Side-chain changes in a nanobody against a YlxR domain-containing protein

The target is a YlxR domain-containing protein: MMKKIPLRKCVVTGEQFPKQELLRVVKTPTGEIHVDLSGRANGHGAYLKKETSVVKLAQKNKALERAFKMKIEESVYEEILRAVQ

The starting binder is a nanobody, numbered sequentially along its chain: QVQLQESGGGLVQPGGSLRLSCAASGFTSSIHYMSWVRQAPGEGREWVSSIDVGNGKTYYDDSVKGRFTIARDNVKNTLYLLMDSLKSDDTAVYYCTTILANLDDGRADTVWGQGTQVTVSS

Here is the predicted structure of the unmutated complex.
């Protein structure tokens, strides 16, 4: 049987993509938010499409603030932008 | 199956205006956001503006806010970018893009047009 690629929902657009096309951002148990390149960091994960336009839209439509229920500092968006570029 | 076709690019002097159009054809019922993205030669793609198709809310990069206006004509399935007060660093190929669910397998795909050239030269 052919291997199937898992799908995850992009929190910014609400659409599903193959996991490899998504960046995981995690809110750790201590409340820190950072990019999780390993996919294994402990905490609440949110996924977004690895595209600069999607990250910029996220900054404007507040998708990550809603997902994590807190303000997202600009330095977190800078980290995300570096990771998708 | 959605296809996007941009038009309206051209050569203008600084301070000039252009209106870009993006005709969307095919099954458009799954479109949530439509966007303009630009790319200058040798540079990465830069997001310009988006519109939420459901509620009409608009979003702009700070570098174009107040000069550019995104709008959508639902009847014609056409996205517009009205560009005023153009500067030389607005020179780029402008792409219309959207994210569309693929009804056959349930996954979404990003759809891009072929681009239209905008050149602002002094």
């Amino acid at each position: 049987m052919m291997k199937k690629i898992p799908l995850r929902k992009c929190v910014v657009t609400g659409e599903q993509f193959p996991k490899q096309e998504l960046l995981r951002v995690v809110k750790t148990p201590t409340g820190e938010i950072h990019v999780d390149l390993s996919g294994r960091a402990n905490g609440h994960g949110a996924y977004l499409k690895k595209e600069t336009s999607v990250v910029k839209l996220a900054q404007k439509n507040k998708a990550l603030e809603r997902a994590f229920k807190m303000k997202i500092e600009e330095s977190v968006y800078e980290e995300i932008l570096r990771a998708v570029q | 199956q959605v296809q996007l076709q941009e038009s309206g690019g051209g050569l203008v002097q600084p301070g000039g205006s252009l209106r870009l159009s993006c005709a969307a054809s095919g099954f458009t019922s799954s479109i949530h956001y439509m966007s303009w993205v630009r790319q200058a030669p040798g540079e990465g793609r830069e997001w310009v503006s988006s519109i939420d198709v459901g509620n009409g809310k608009t979003y702009y990069d700070d570098s174009v806010k107040g000069r550019f206006t995104i709008a959508r004509d639902n009847v014609k399935n056409t996205l517009y970018l009205l560009m005023d007060s153009l500067k030389s660093d607005d020179t780029a190929v402008y792409y219309c893009t959207t994210i569309l669910a693929n009804l056959d397998d349930g996954r979404a795909d990003t759809v891009w047009g072929q681009g239209t050239q905008v050149t602002v030269s002094s």

All structures and binding outcomes described here are computed predictions, and none has been measured.

The first design carries Y33M in the binder's CDR1, and what it produces is weaker predicted binding. Methionine keeps some hydrophobic bulk but gives up the ring and hydroxyl of tyrosine. Neither version is placed reliably on the target, so contacts cannot explain the loss. The starting sequence remains the parent, the best design so far and the one on which the next change is made.

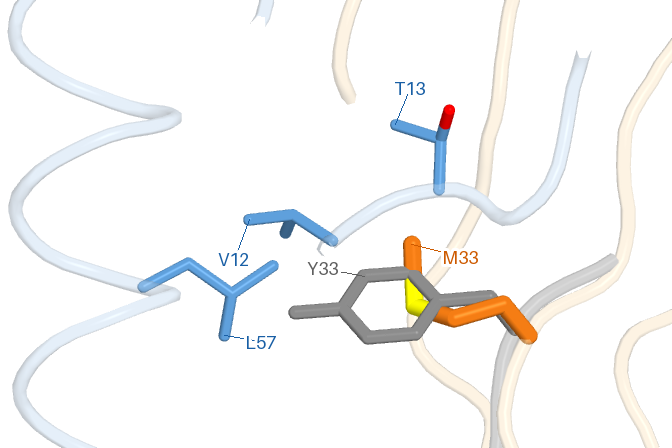
Y33M is shown with the old side chain in gray, the new one in orange, and target Val12, Thr13 and Leu57 in blue. Here and below, any dashes link polar atoms that lie close in one sampled model; the text goes by what most predictions agree on, which may be fewer bonds.

The Y59P variant, changed in CDR2, is predicted to bind the target less well. Proline removes an aromatic side chain and constrains the backbone. Either could matter, but there is no dependable model of the complex to distinguish them.

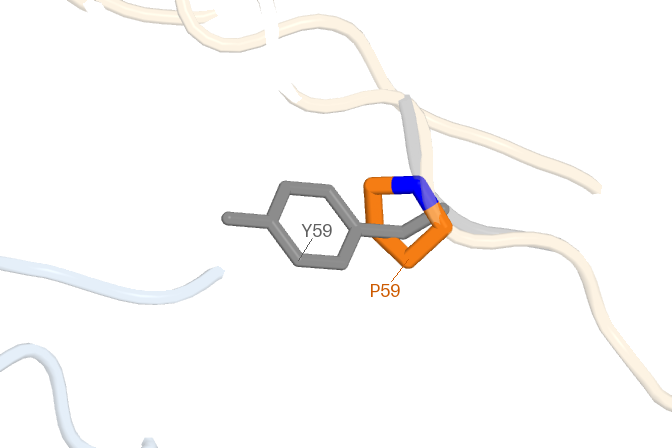
Y59P is shown with no target residue near enough to draw.

Computationally, the binder carrying Y33V and Y59W binds unfavorably compared with the parent. One tyrosine shrinks to a branched aliphatic group while the other grows to an indole. The binding geometry stays uncertain, and the two effects cannot be separated.

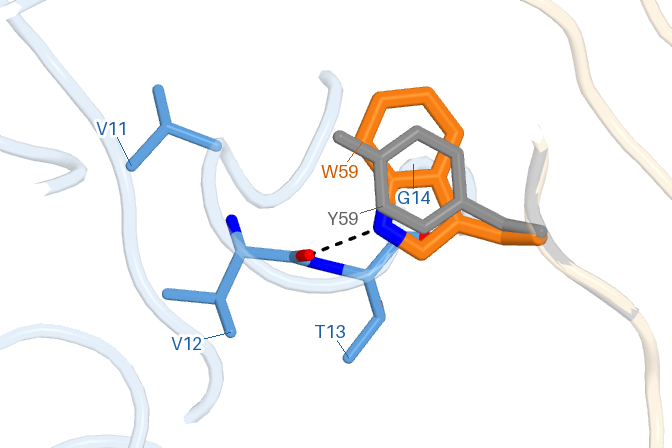
Y59W is shown with target Val11, Val12, Thr13 and Gly14.

After R107F, in CDR3, predicted affinity for the target is reduced. A flexible, positively charged side chain becomes a neutral ring, and the added hydrophobic surface does not settle the binder into a defined position.

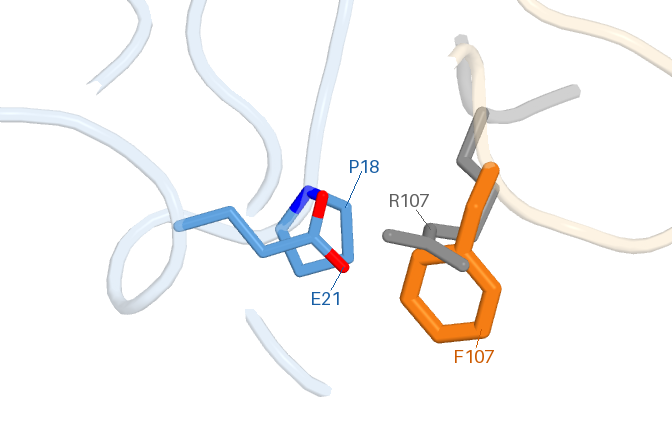
R107F is shown beside target Pro18 and Glu21.

In comparison to the parent, the binder carrying R107Y shows a loss of predicted affinity. Tyrosine can form hydrogen bonds that phenylalanine cannot, yet it too falls short of arginine. Charge or reach may matter here, although no reliable contacts support that inference.

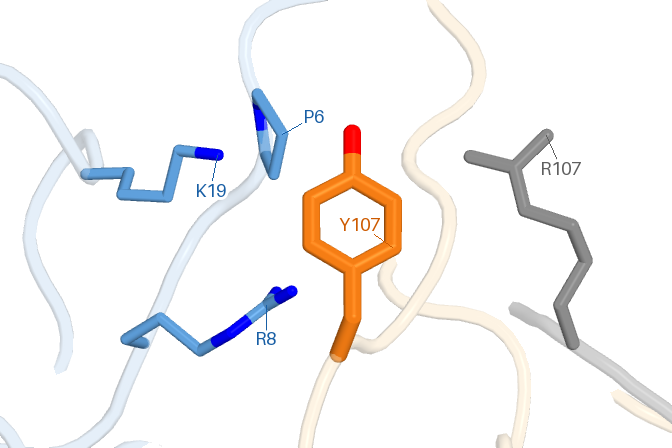
R107Y appears with target Pro6, Arg8 and Lys19.

For H32V, in CDR1, the computed binding verdict is unfavorable. Valine lacks the hydrogen-bonding nitrogens of histidine, so a polar interaction may be lost, but both complexes are too uncertain to show one.

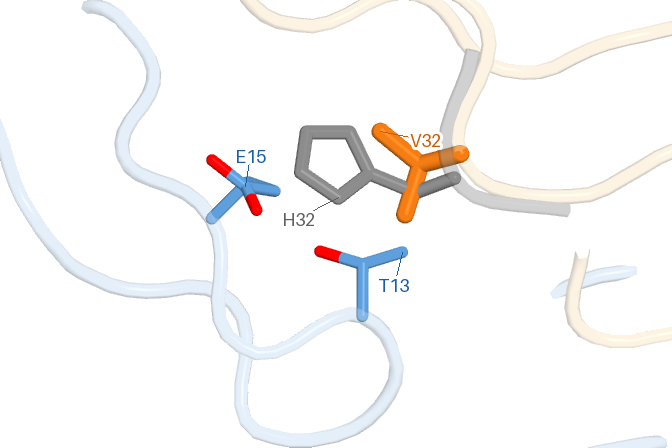
H32V is shown near target Thr13 and Glu15.

Together, A101L and R107N in CDR3 produce weaker predicted binding. The loop gains hydrophobic bulk at one position and loses a positive charge at another. With the binder's placement unresolved, neither change can be singled out.

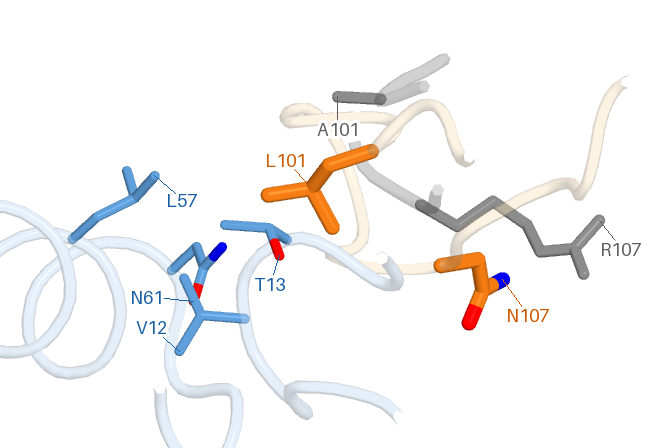
A101L and R107N appear with target Val12, Thr13, Leu57 and Asn61.

The variant with Y33K and Y59A is expected to bind about as well as the parent. Here the model does yield contacts: binder Lys33 hydrogen-bonds to the backbone of target Lys50 and rests against target Glu51, while binder Ala59 has no consistent partner. A lysine beside a glutamate is chemically reasonable, but the pair of changes brings no net advantage and is not kept.

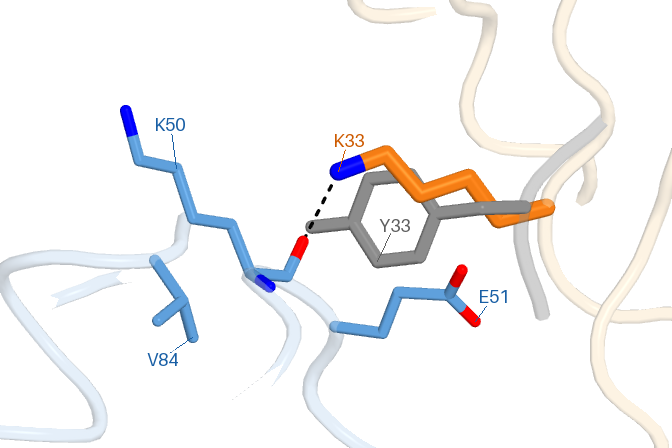
Y33K is shown with target Lys50, Glu51 and Val84.

In the computation, the binder carrying T110Y compares unfavorably with the parent. A small, branched residue late in CDR3 becomes a large aromatic one. No trustworthy arrangement of the two proteins emerges to explain the result.

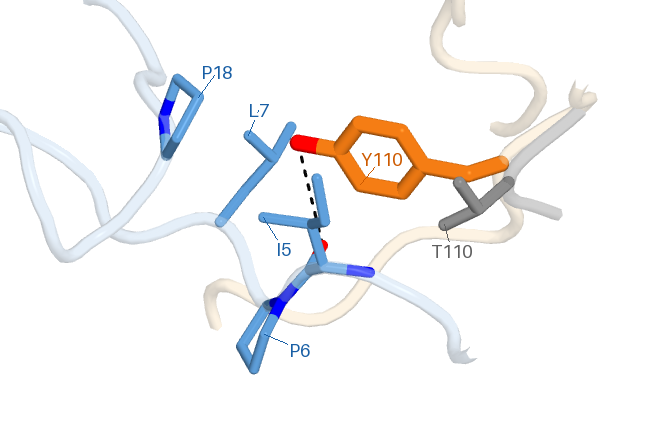
T110Y appears with target Ile5, Pro6, Leu7 and Pro18.

Modelled affinity after T110M is reduced. Methionine is more pliable than tyrosine, so a rigid ring is probably not the only difficulty at this position. How the binder meets the target remains unclear.

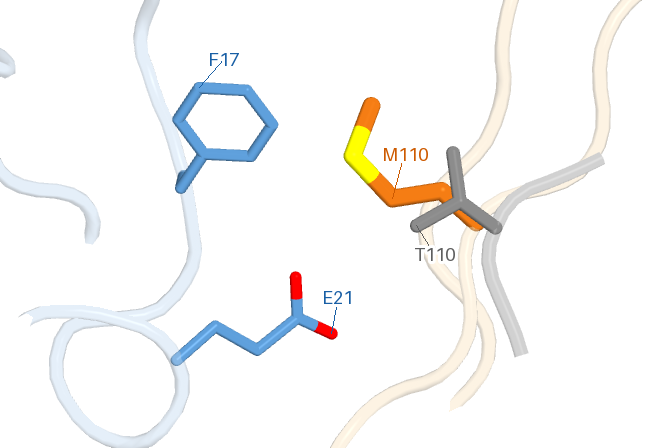
T110M is shown beside target Phe17 and Glu21.

Relative to the parent, the binder carrying A108R and D109M shows a loss of computed affinity. These adjacent changes make CDR3 bulkier and more positive, adding a base and removing an acid. Without a settled complex, size and charge are both possible causes.

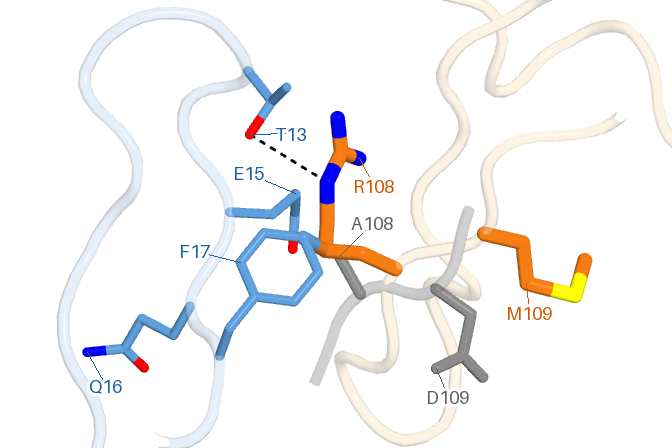
A108R and D109M appear with target Thr13, Glu15, Gln16 and Phe17.

For Y33T, the predicted effect on binding is unfavorable. Threonine retains a hydroxyl but holds it close to the backbone. The contacts are undetermined, though the result suggests that a hydroxyl alone cannot stand in for tyrosine.

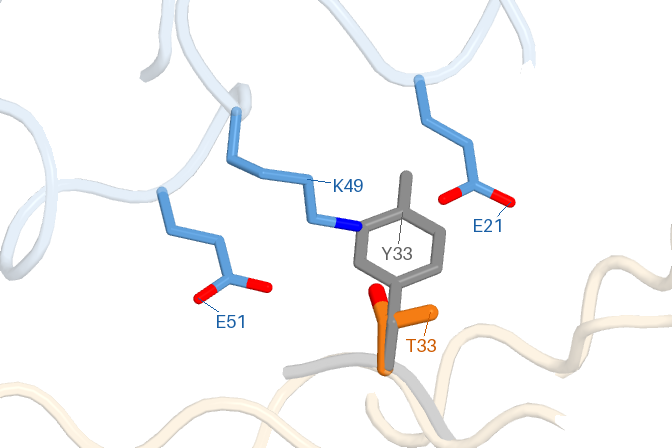
Y33T is shown with target Glu21, Lys49 and Glu51.

What Y33R produces is weaker modelled binding. Arginine offers length and hydrogen-bond donors, yet gives no well-defined complex. Methionine, threonine and arginine have now each fallen short as single replacements, which hints that the aromatic ring of binder Tyr33 is useful.

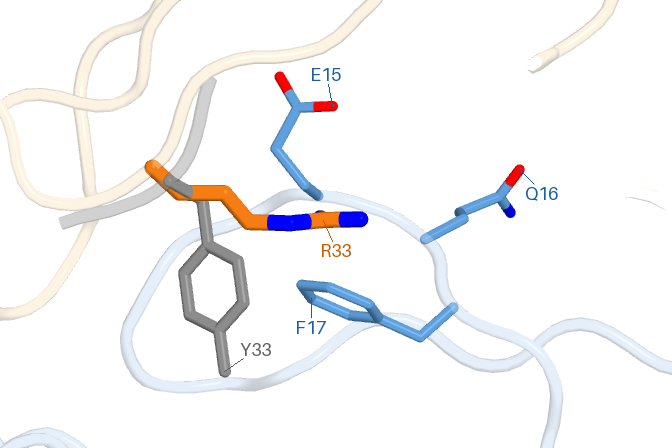
Y33R appears beside target Glu15, Gln16 and Phe17.

The T110K variant is predicted to bind worse than the parent, again with no reliable contacts to interpret. Aromatic, hydrophobic and charged replacements for binder Thr110 all lose ground, and all are longer than threonine, so the loop may prefer a compact residue here. The parent is still the starting sequence.

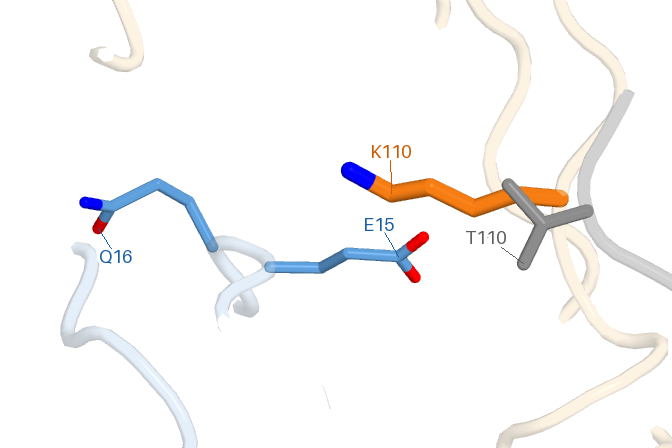
T110K is shown near target Glu15 and Gln16.

Computationally, the binder carrying I99F in CDR3 binds far more favorably than the parent. With isoleucine the nanobody has no definite position on the target. With phenylalanine it has one, and the ring lies against target Thr13, Glu15, Phe17, Lys49, Glu51 and Val54.

A broad, flat ring plausibly fills this site better than a branched aliphatic group. It can meet the target's phenylalanine and valine as well as the carbon portions of the surrounding polar residues. Because the change is made alone, the gain can be assigned to it, and this design becomes the parent.

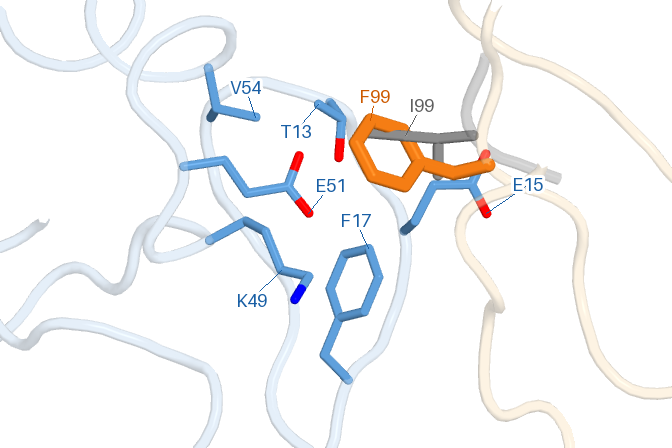
I99F is shown among target Thr13, Glu15, Phe17, Lys49, Glu51 and Val54.

After Y59F in CDR2 and D105L in CDR3, predicted affinity is improved. Binder Phe59 lies against target Leu57, Lys60 and Asn61 just as tyrosine does, so these contacts do not need the hydroxyl. Binder Leu105, like the aspartate it replaces, only grazes target Leu7. Elsewhere, binder Arg107 gains a salt bridge to target Glu21, and binder Phe99 loses contact with target Glu15 and Lys49.

Removing a nearby negative charge may free the arginine to pair with the target, or the less polar ring at position 59 may suit its neighbors better. Neither change is tested alone, so the credit belongs to the pair. Both are carried forward in the new parent.

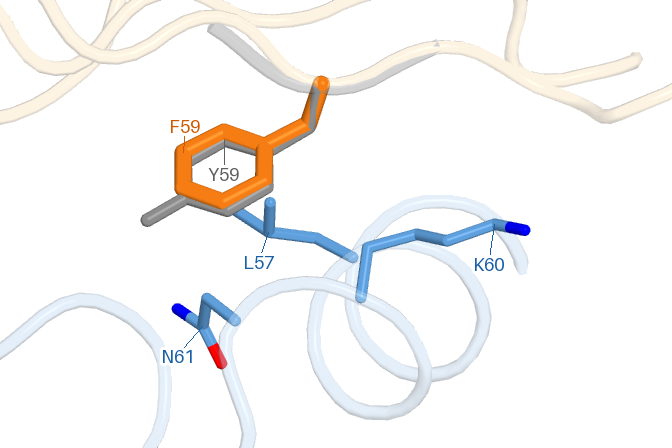
Y59F is shown with target Leu57, Lys60 and Asn61.

In comparison to this parent, the binder carrying S50V in CDR2 and F99L in CDR3 shows a large loss of predicted affinity. In the parent, binder Ser50 touches target Leu57, and binder Phe99 sits among target Thr13, Phe17, Glu51 and Val54. The variant no longer has a dependable placement. Leucine, like isoleucine, may be a poor substitute for the ring, although valine could also crowd position 50. Neither change is kept.

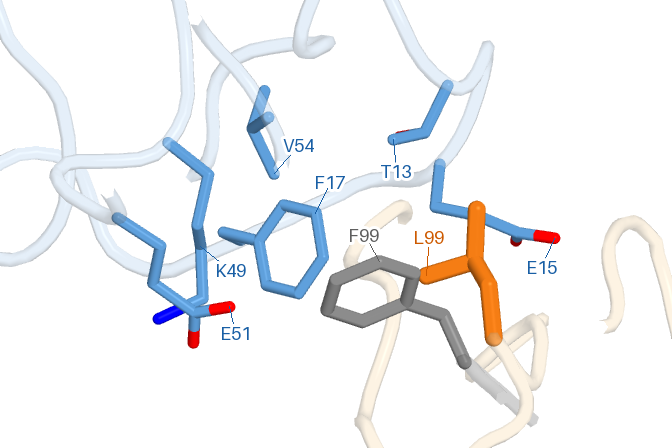
F99L appears on the earlier design's pose with target Thr13, Glu15, Phe17, Lys49, Glu51 and Val54.

For R107N, the modelled binding verdict is unfavorable. Binder Arg107 lies along target Leu7 and Pro18 and pairs with target Glu21, whereas the shorter, neutral asparagine makes no persistent contact. The rest of CDR3 also shifts its contacts. Binder Ala101 now touches target Phe17, which binder Phe99 no longer reaches. Binder Ala108 gains target Pro18 but loses both its contact with target Glu15 and its backbone hydrogen bond to target Gln16. Arginine thus appears to help hold the loop in register, and it is retained.

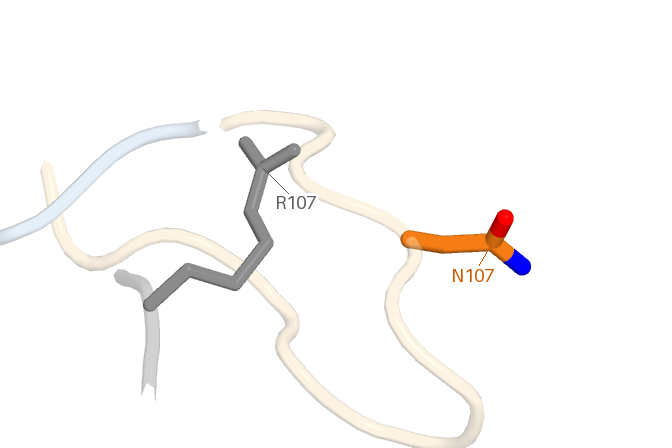
R107N is shown with no target residue close enough to include.

Combining Y33R with the reversion F59Y produces much weaker predicted binding. In the parent, binder Tyr33 rests on target Thr13 and Leu57 and hydrogen-bonds to target Asn61, while binder Phe59 covers target Leu57, Lys60 and Asn61. The variant cannot be placed with any certainty. Tyrosine at 59 makes those same contacts in the earlier I99F design, so the likelier cause is the charged arginine replacing a ring next to the target's leucine, though this design does not isolate it. The parent stands.

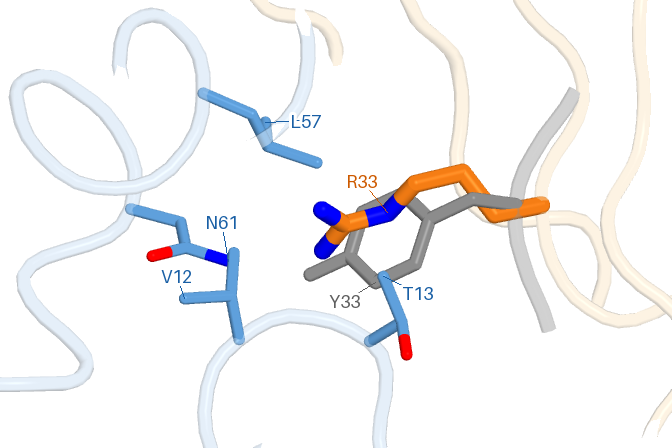
Y33R appears on the earlier design's pose with target Val12, Thr13, Leu57 and Asn61.

The best design overall carries Y59F, I99F and D105L. Its interface is modelled with confidence, and it is predicted to bind far better than the starting nanobody.

Its sequence is: QVQLQESGGGLVQPGGSLRLSCAASGFTSSIHYMSWVRQAPGEGREWVSSIDVGNGKTFYDDSVKGRFTIARDNVKNTLYLLMDSLKSDDTAVYYCTTFLANLDLGRADTVWGQGTQVTVSS

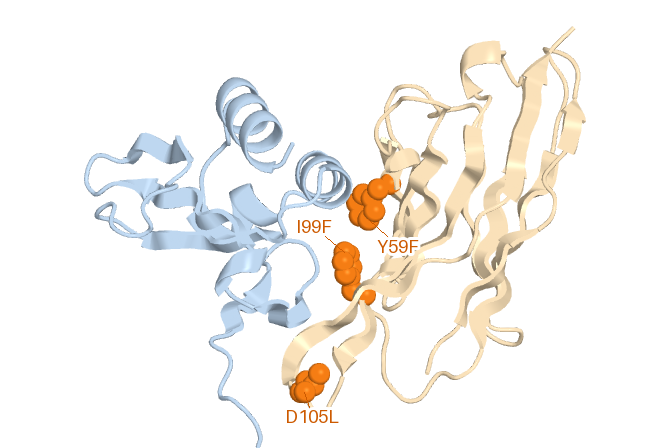
The final complex is shown with the target in pale blue, the binder in pale orange, and the side chains changed by Y59F, I99F and D105L as orange spheres.

Against this target, the predictions favor above all a phenylalanine at binder position 99, set among target Thr13, Phe17, Glu51 and Val54. They also favor a long, positive arginine at 107, which reaches target Glu21. Beside it, the binder's small Ala108 fits against target Glu15 and Phe17 and bonds backbone to backbone with target Gln16. Histidine is preferred to valine at binder position 32, plausibly because it hydrogen-bonds to target Glu15 and the backbone of target Thr13.

The other main surface is the target helix around Leu57, where the models favor aromatic cover from binder Tyr33 and Phe59, with the small Ser50 alongside. Two framework residues, neither of them varied, complete this patch: binder Trp47 lies across target Ser53, Lys56, Leu57 and Lys60, and binder Asp62 forms a salt bridge with target Lys60. The advantage of binder Phe59 over tyrosine is seen only together with Leu105, which itself hardly meets the target.

In the binder, the predictions disfavor an aliphatic residue in place of the ring at 99, neutral replacements for Arg107, loss of the ring at 33, proline at 59, longer side chains at 110, and the combination of A108R with D109M. Many of those comparisons come from designs with uncertain geometry, so the best-supported preferences are for aromatic packing at 99 and a charged anchor at 107.